# Fitting a minibinder to a helix and sheet of a DUF3006 protein

The target, a DUF3006 family protein from Halocatena, posed a problem of mixed chemistry. One helix offered hydrophobic side chains flanked by lysine and arginine, while the neighbouring strands combined aromatic rings with acidic groups. A binder had to cover the greasy surface without stranding the charges.

Target sequence: MTEYRVSFDAIEDEVAKLILYKDGEFQEHLRYRIEELPDGAERNHLGGDFRPEFDDEGTITALHYDEELSERKREEAKEGVKRFKEKLEDS

Starting 93-residue minibinder: MDFKEYAEKVAKLFRKKGVTDLDKDEEVSLAYIVKLKFNASLEEIENFLKSLGLDEELIKRAIEYVKKFGTPPPPYRYMIKEMDEILMDFINQ

Folding the sequences together gives this model.
């Protein structure tokens, strides 16, 4: 079962930088001007994860925000941050 | 604060707190912090991580990860932001 995911990683000079993953593995860097983001993605989704929709040529036509995946990833990251902070507080 | 000053303060902090190892996610996140804050090159990132006394094999793997992905992948996105804030809080004390 093939699963695609897109992450919205950064905005730099009004260019959105996203990453496309296939089955959890990096596939492609995606760059869009903010005003040209595929339907469903906006500036305030920075840091979020999406389910992409493709046309027949393999071009992304929409990005569907995945709230459950975004929350799961956030929870995992929170535990990592907690462990890191504890290393600095032990002394 | 420029990269050189940041790197020196983080190294001093790690020595003071006795931080001698990081897991993979922490190391990759730290690499991305300096890449994003200072536009650090892969060589500069590697030298920074070495200056913290971290394991050479894990540093090599972290550098290869950053090289492969370029932009931070989802597992590191939140962690990068939060770790940077934590580090800034400690070095500004």
């Amino acid at each position: 079962m093939t699963e695609y995911r897109v992450s919205f990683d950064a905005i730099e000079d009004e260019v959105a930088k996203l990453i496309l993953y296939k089955d959890g593995e990096f596939q492609e860097h995606l760059r869009y001007r903010i005003e040209e983001l595929p339907d469903g993605a906006e500036r305030n989704h920075l840091g979020g994860d999406f389910r992409p929709e493709f046309d027949d040529e393999g071009t992304i036509t929409a990005l569907h925000y995945d709230e459950e995946l975004s929350e799961r990833k956030r929870e995992e990251a929170k535990e990592g941050v907690k462990r890191f902070k504890e290393k600095l507080e032990d002394s | 604060m420029d990269f050189k000053e940041y790197a020196e303060k983080v190294a001093k902090l790690f020595r003071k707190k006795g931080v001698t190892d990081l897991d993979k996610d922490e190391e990759v996140s730290l690499a991305y912090i300096v890449k994003l804050k200072f536009n650090a090159s892969l060589e500069e990132i590697e030298n920074f991580l070495k200056s913290l006394g971290l394991d050479e094999e894990l540093i090599k793997r972290a550098i290869e990860y950053v090289k492969k992905f370029g932009t931070p992948p989802p597992p590191y996105r939140y962690m990068i932001k939060e770790m940077d804030e934590i580090l800034m809080d400690f070095i500004n004390q």

All structures and binding effects here came from computation, with nothing tested at the bench. A script chose the mutations, and each variant was compared with the baseline, the best design up to that point. Mutated positions belong to the binder, and their contact partners to the target.

## The target helix and the strand around Asp9

The first variant was K17Y/I86M. Lys17 had touched target Leu88 and hydrogen-bonded to its backbone, with a backbone bond to Ser91, while Ile86 lay against Phe84 and Lys85. The pair was predicted to be deleterious and was dropped. No reliable pose emerged, leaving the cause unclear.

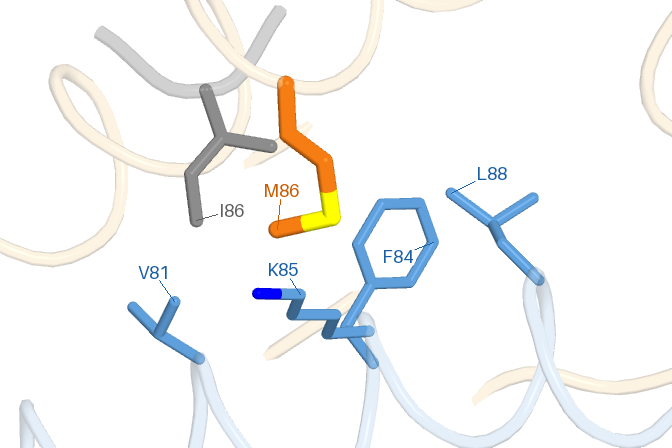
I86M near target Phe84, Lys85 and Leu88, with the old side chain gray, the new one orange and target residues blue. These views use one predicted model apiece and draw its polar contacts as dashes; some don't hold up in repeat predictions, and the text doesn't count them.

P74Y/P75E replaced prolines that rested on target Ser7 and grazed Ala77, respectively. Predicted binding was stronger, and this became the baseline. Tyr74 covered Asp9, Leu46 and Gly47 and made a backbone hydrogen bond to Asp9, while Glu75 paired with Arg5, although binder Asp23 lost its bridge to Arg83. Replacing proline frees a backbone NH, which may have helped, but neither mutation was tested alone.

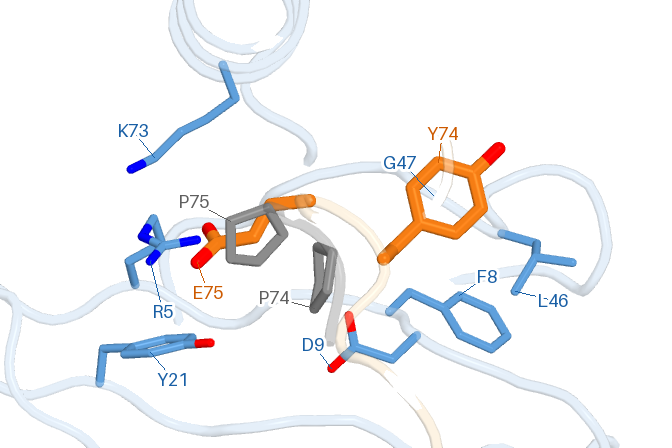
P74Y/P75E near target Arg5, Asp9, Leu46 and Gly47, with the old binder overlaid on the new pose.

D23E/E75Q/M79F changed an aspartate barely reaching target Arg83 and Lys87, the glutamate paired with Arg5, and a methionine over Gly80 and Val81. The predicted effect was neutral. Glu23 bridged to Arg83, Gln75 traded Arg5 for a hydrogen bond to Asp49, and Phe79 covered the same patch, so gains and losses may have cancelled.

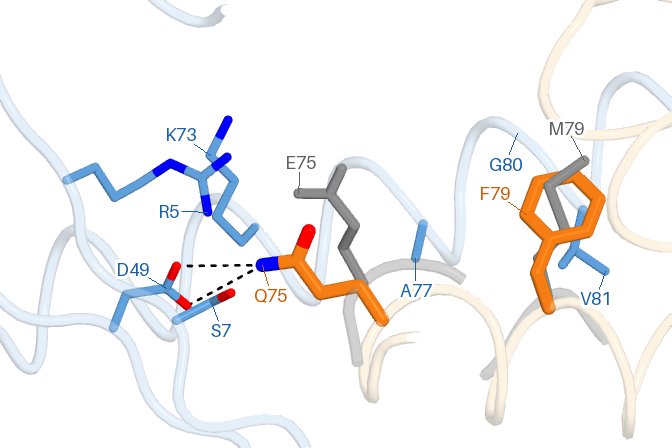
E75Q/M79F near target Arg5, Asp49, Gly80 and Val81.

K17Y/I86M then recurred on the new baseline, where Lys17 still held target Leu88 and Ile86 touched Phe84 and Lys85. This time it ranked about the same. Tyr17 kept the packing without the hydrogen bond, and Met86 also reached Leu88. Perhaps the altered contacts on the sheet made the complex more tolerant.

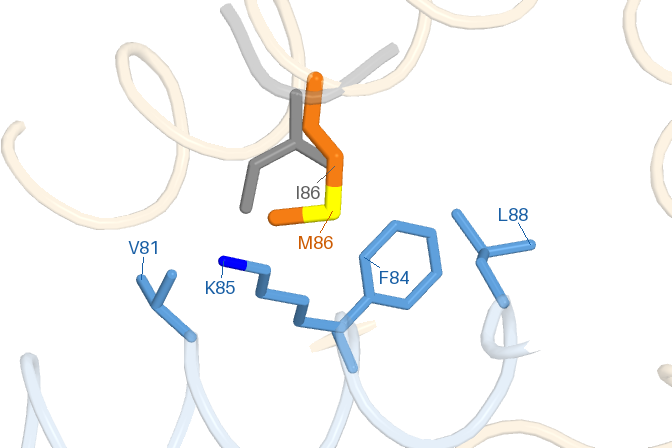
I86M beside target Val81, Phe84, Lys85 and Leu88.

In Y78W/M79I, the original tyrosine lay across target Ala77, Lys78 and Val81, and the methionine over Gly80 and Val81. Predicted binding was essentially unchanged. Trp78 kept the same partners and Ile79 settled on Ala77 and Val81, suggesting that this surface accepted several hydrophobic shapes.

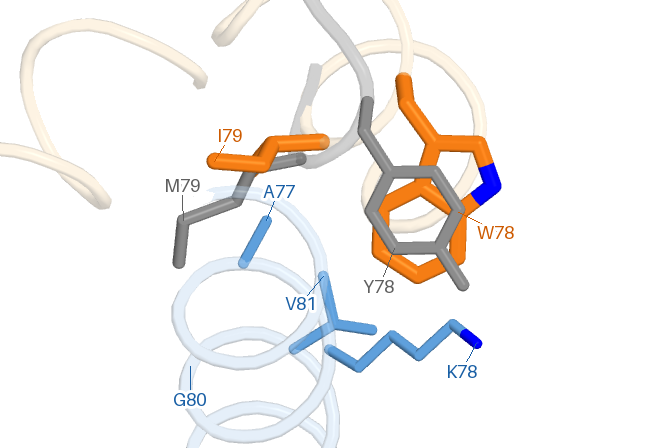
Y78W/M79I against target Ala77, Lys78, Gly80 and Val81.

## The sheet and the helix's basic edge

T71K/Y74E altered a threonine that skimmed target Glu12 and the tyrosine on Asp9, Leu46 and Gly47. It was predicted to be neutral. Lys71 paired with Glu12 but approached target Lys17, while Glu74 kept the backbone bond, lost Leu46 and put its charge beside Asp9. Repulsion may have offset the attraction gained.

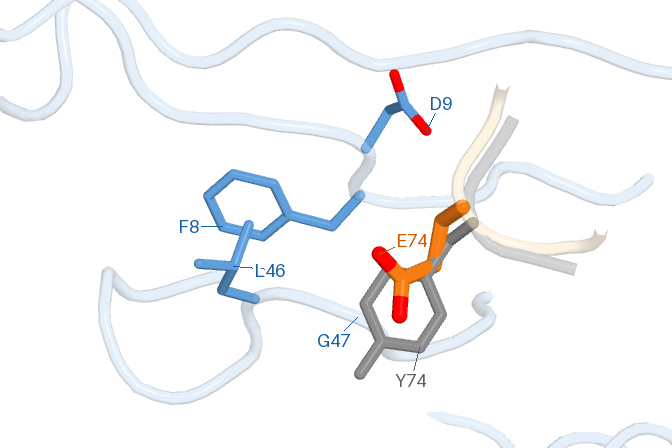
Y74E near target Asp9, Leu46 and Gly47.

Next came L13M/K68L, at residues packing on target Leu88 and Phe26, respectively. The ranking hardly moved. Met13 stayed on Leu88, and Leu68 touched both Phe26 and His29. Lysine's hydrocarbon stem had probably supplied much of what leucine could offer.

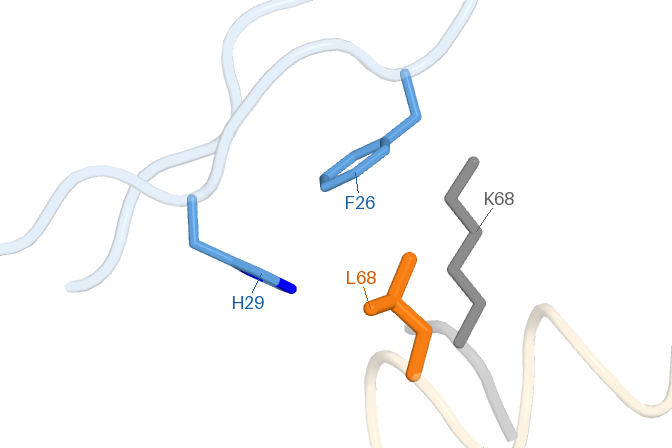
K68L beside target Phe26 and His29.

D23S/E26K/E82G removed three acids: Asp23 loosely near target Arg83 and Lys87, Glu26 on Phe84 and paired with Lys87, and Glu82 on Val81. There was no clear predicted effect. Ser23 had no lasting contact and Gly82 barely met Val81. Lys26 stayed on Phe84 and hydrogen-bonded to the Gly80 backbone, though near positive Arg83. These acids appeared dispensable.

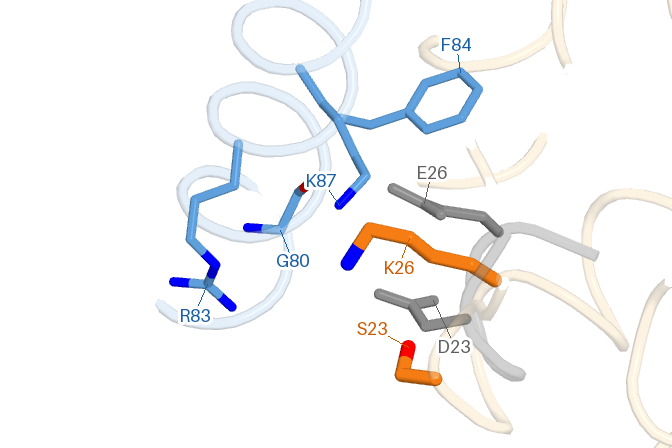
D23S/E26K near target Gly80, Arg83, Phe84 and Lys87.

E26A/P73E took away the glutamate contacting target Phe84 and Lys87, along with a proline resting on Ile19. This ranked level with the baseline. Ala26 made no stable contact, Glu73 hydrogen-bonded to Tyr21, and binder Glu75 lost Arg5. New contacts elsewhere, including binder Asp23 with Arg83, may have compensated.

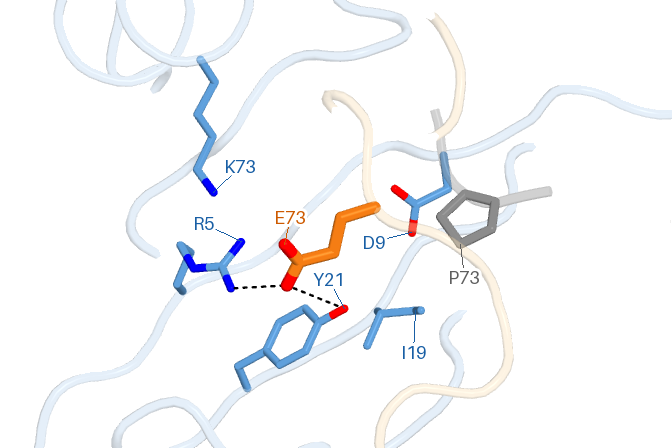
P73E among target Arg5, Asp9, Ile19 and Tyr21.

With E75Q/F90Y, the affected contacts were the salt bridge to target Arg5 and packing on Leu88. The prediction was neutral. Gln75 only brushed its neighbours, while Tyr90 kept Leu88 and added a hydrogen bond to its backbone. Again, the Arg5 bridge seemed replaceable.

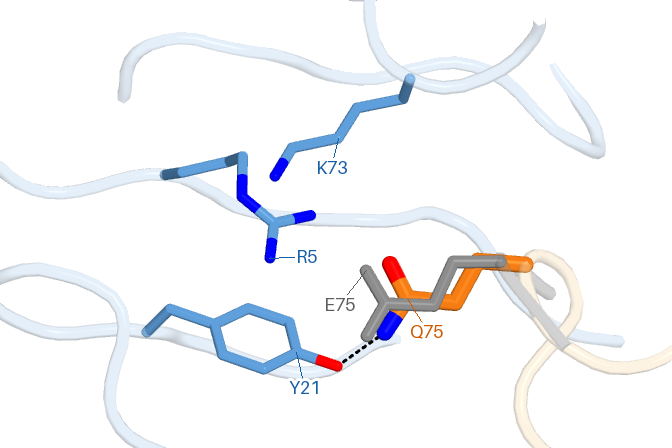
E75Q near target Arg5, Tyr21 and Lys73.

L22I/E26D modified two residues lying on target Phe84, the glutamate also bridging to Lys87. Predicted binding held steady. Ile22 left Phe84 and only grazed Lys87, while the shorter Asp26 kept Phe84 but lost the bridge. Binder Asp23 pairing with Arg83 and Met79 reaching Ala77 possibly made up the difference.

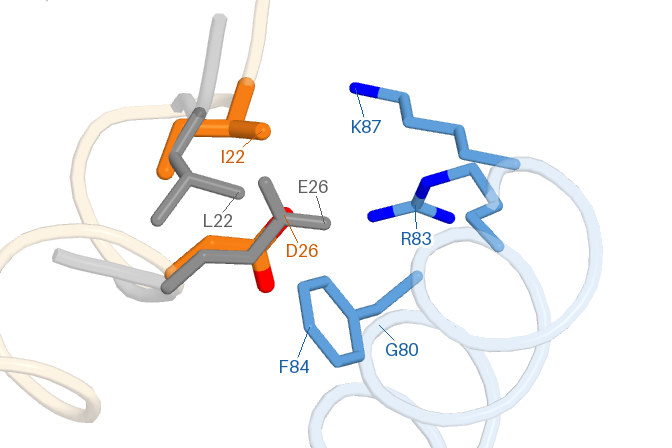
L22I/E26D near target Arg83, Phe84 and Lys87.

## The helix face and its flanking loops

K17L/K68R/Y78K replaced the lysine holding target Leu88, the lysine on Phe26, and the tyrosine spanning Ala77, Lys78 and Val81. The predicted effect was negative, and no dependable pose was found. Exchanging an aromatic ring for a positive charge beside target Lys78 was a plausible cause, but the other mutations could not be cleared.

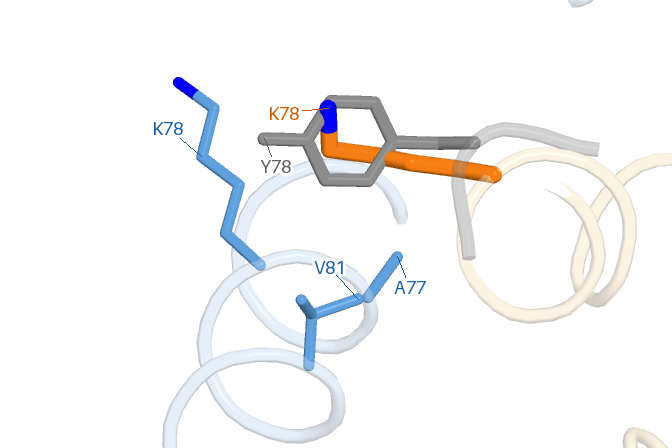
Y78K near target Ala77, Lys78 and Val81.

T71D/I86V involved the threonine at the edge of target Glu12 and the isoleucine on Phe84 and Lys85. It ranked neither better nor worse. Asp71 paired with target Lys17 but sat near Glu12, mirroring the lysine's compromise, and the smaller Val86 kept its partners.

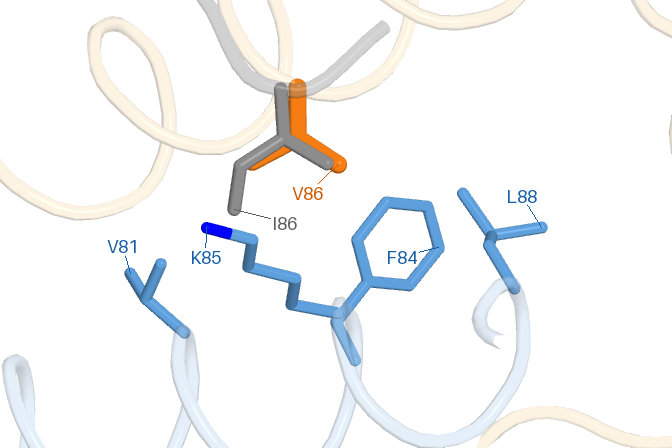
I86V beside target Phe84, Lys85 and Leu88.

E26Q/F69V changed the glutamate on target Phe84 and Lys87 and a phenylalanine packed against Ile19 and Phe26. Predicted binding was much stronger, making this the new baseline. Gln26 kept Phe84 and hydrogen-bonded to the Gly80 backbone, Val69 retained Phe26, and binder Tyr65 gained a hydrogen bond to Tyr21.

Glutamine can donate to a backbone carbonyl, as glutamate cannot. Lys26 had also bonded there without a net gain, however, perhaps because of its charge. The smaller valine may instead have let the binder settle against the sheet, and the two effects were never separated.

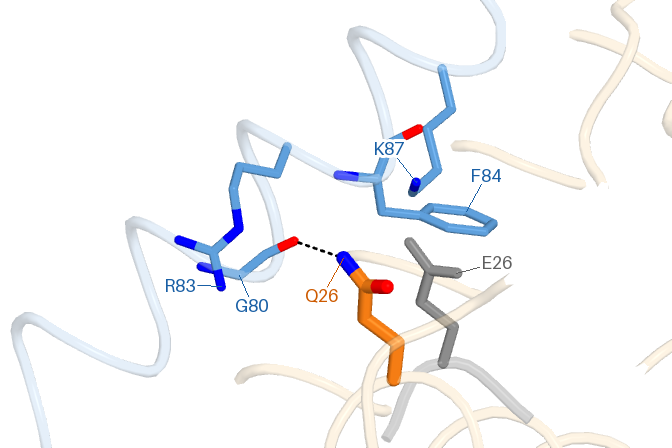
E26Q near target Gly80, Arg83, Phe84 and Lys87.

In D23S/T71K/Y74L, Asp23 had by now been bridging to target Arg83, Thr71 lacked a steady partner, and Tyr74 touched Asp9 and Gly47. This was predicted to be strongly beneficial and was carried forward. Ser23 gave up the bridge, Lys71 paired with Glu12, and Leu74 packed on Asp9 and Leu46 while keeping the backbone bond to Asp9. Binder Glu75 also hydrogen-bonded to Tyr21.

D23S and T71K had each appeared in neutral variants, which hinted that an uncharged leucine against Leu46 mattered. Those variants had different companions and an older baseline, so the credit remained shared.

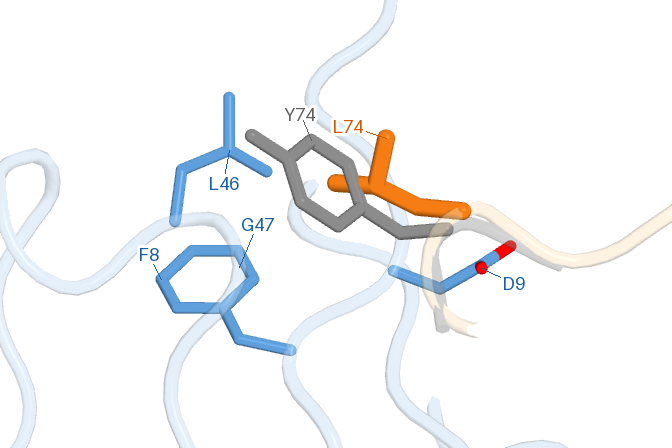
Y74L near target Phe8, Asp9, Leu46 and Gly47.

K24L/L36E replaced a lysine paired with target Glu25 and a leucine with no regular target contact. Its predicted effect was neutral, so the baseline stood. Neither new residue engaged the target steadily, suggesting that the lost bridge had contributed little.

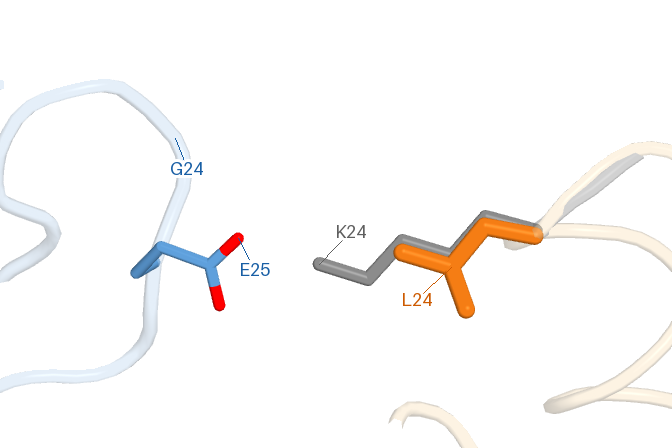
K24L near target Gly24 and Glu25.

## The whole interface

The best design carried D23S/E26Q/F69V/T71K/P74L/P75E. It ranked far better than the start, with a confidently predicted interface.

Final sequence: MDFKEYAEKVAKLFRKKGVTDLSKDQEVSLAYIVKLKFNASLEEIENFLKSLGLDEELIKRAIEYVKKVGKPPLEYRYMIKEMDEILMDFINQ

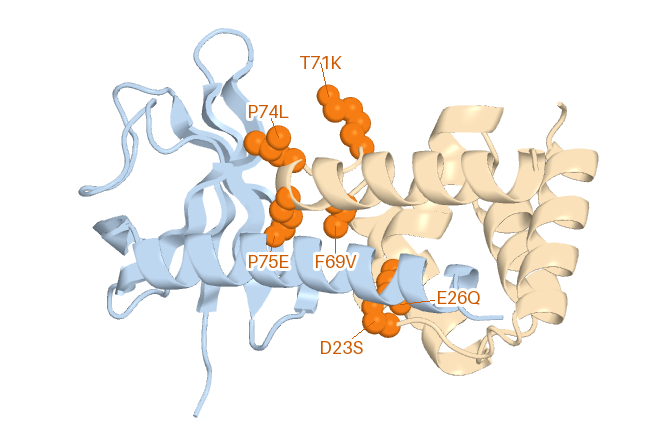
The final complex, with the target pale blue, the binder pale orange and side chains that differ from the start as orange spheres.

On the target helix, the predictions favored hydrophobic cover: binder Leu13, Phe14, Leu22, Met83, Ile86, Leu87 and Phe90 around Phe84 and Leu88, with an aromatic at 78 and a hydrophobe at 79 over Ala77 and Val81. Binder Lys17 and neutral Gln26 supplied hydrogen bonds to the target backbone.

On the sheet side, they favored binder Val69 against Phe26, Tyr65 against Tyr21, and a leucine at 74 that reached Leu46 while bonding through its backbone to Asp9. Binder Lys71 and Glu75 complemented Glu12 and Arg5, although salt bridges generally came and went with little predicted effect.

The combinations to avoid were restoring both prolines at 74 and 75 and, more tentatively, a lysine at 78 or loss of binder Lys17 in a design with little hold on the sheet. Conservative hydrophobic swaps on the helix face generally brought no predicted gain.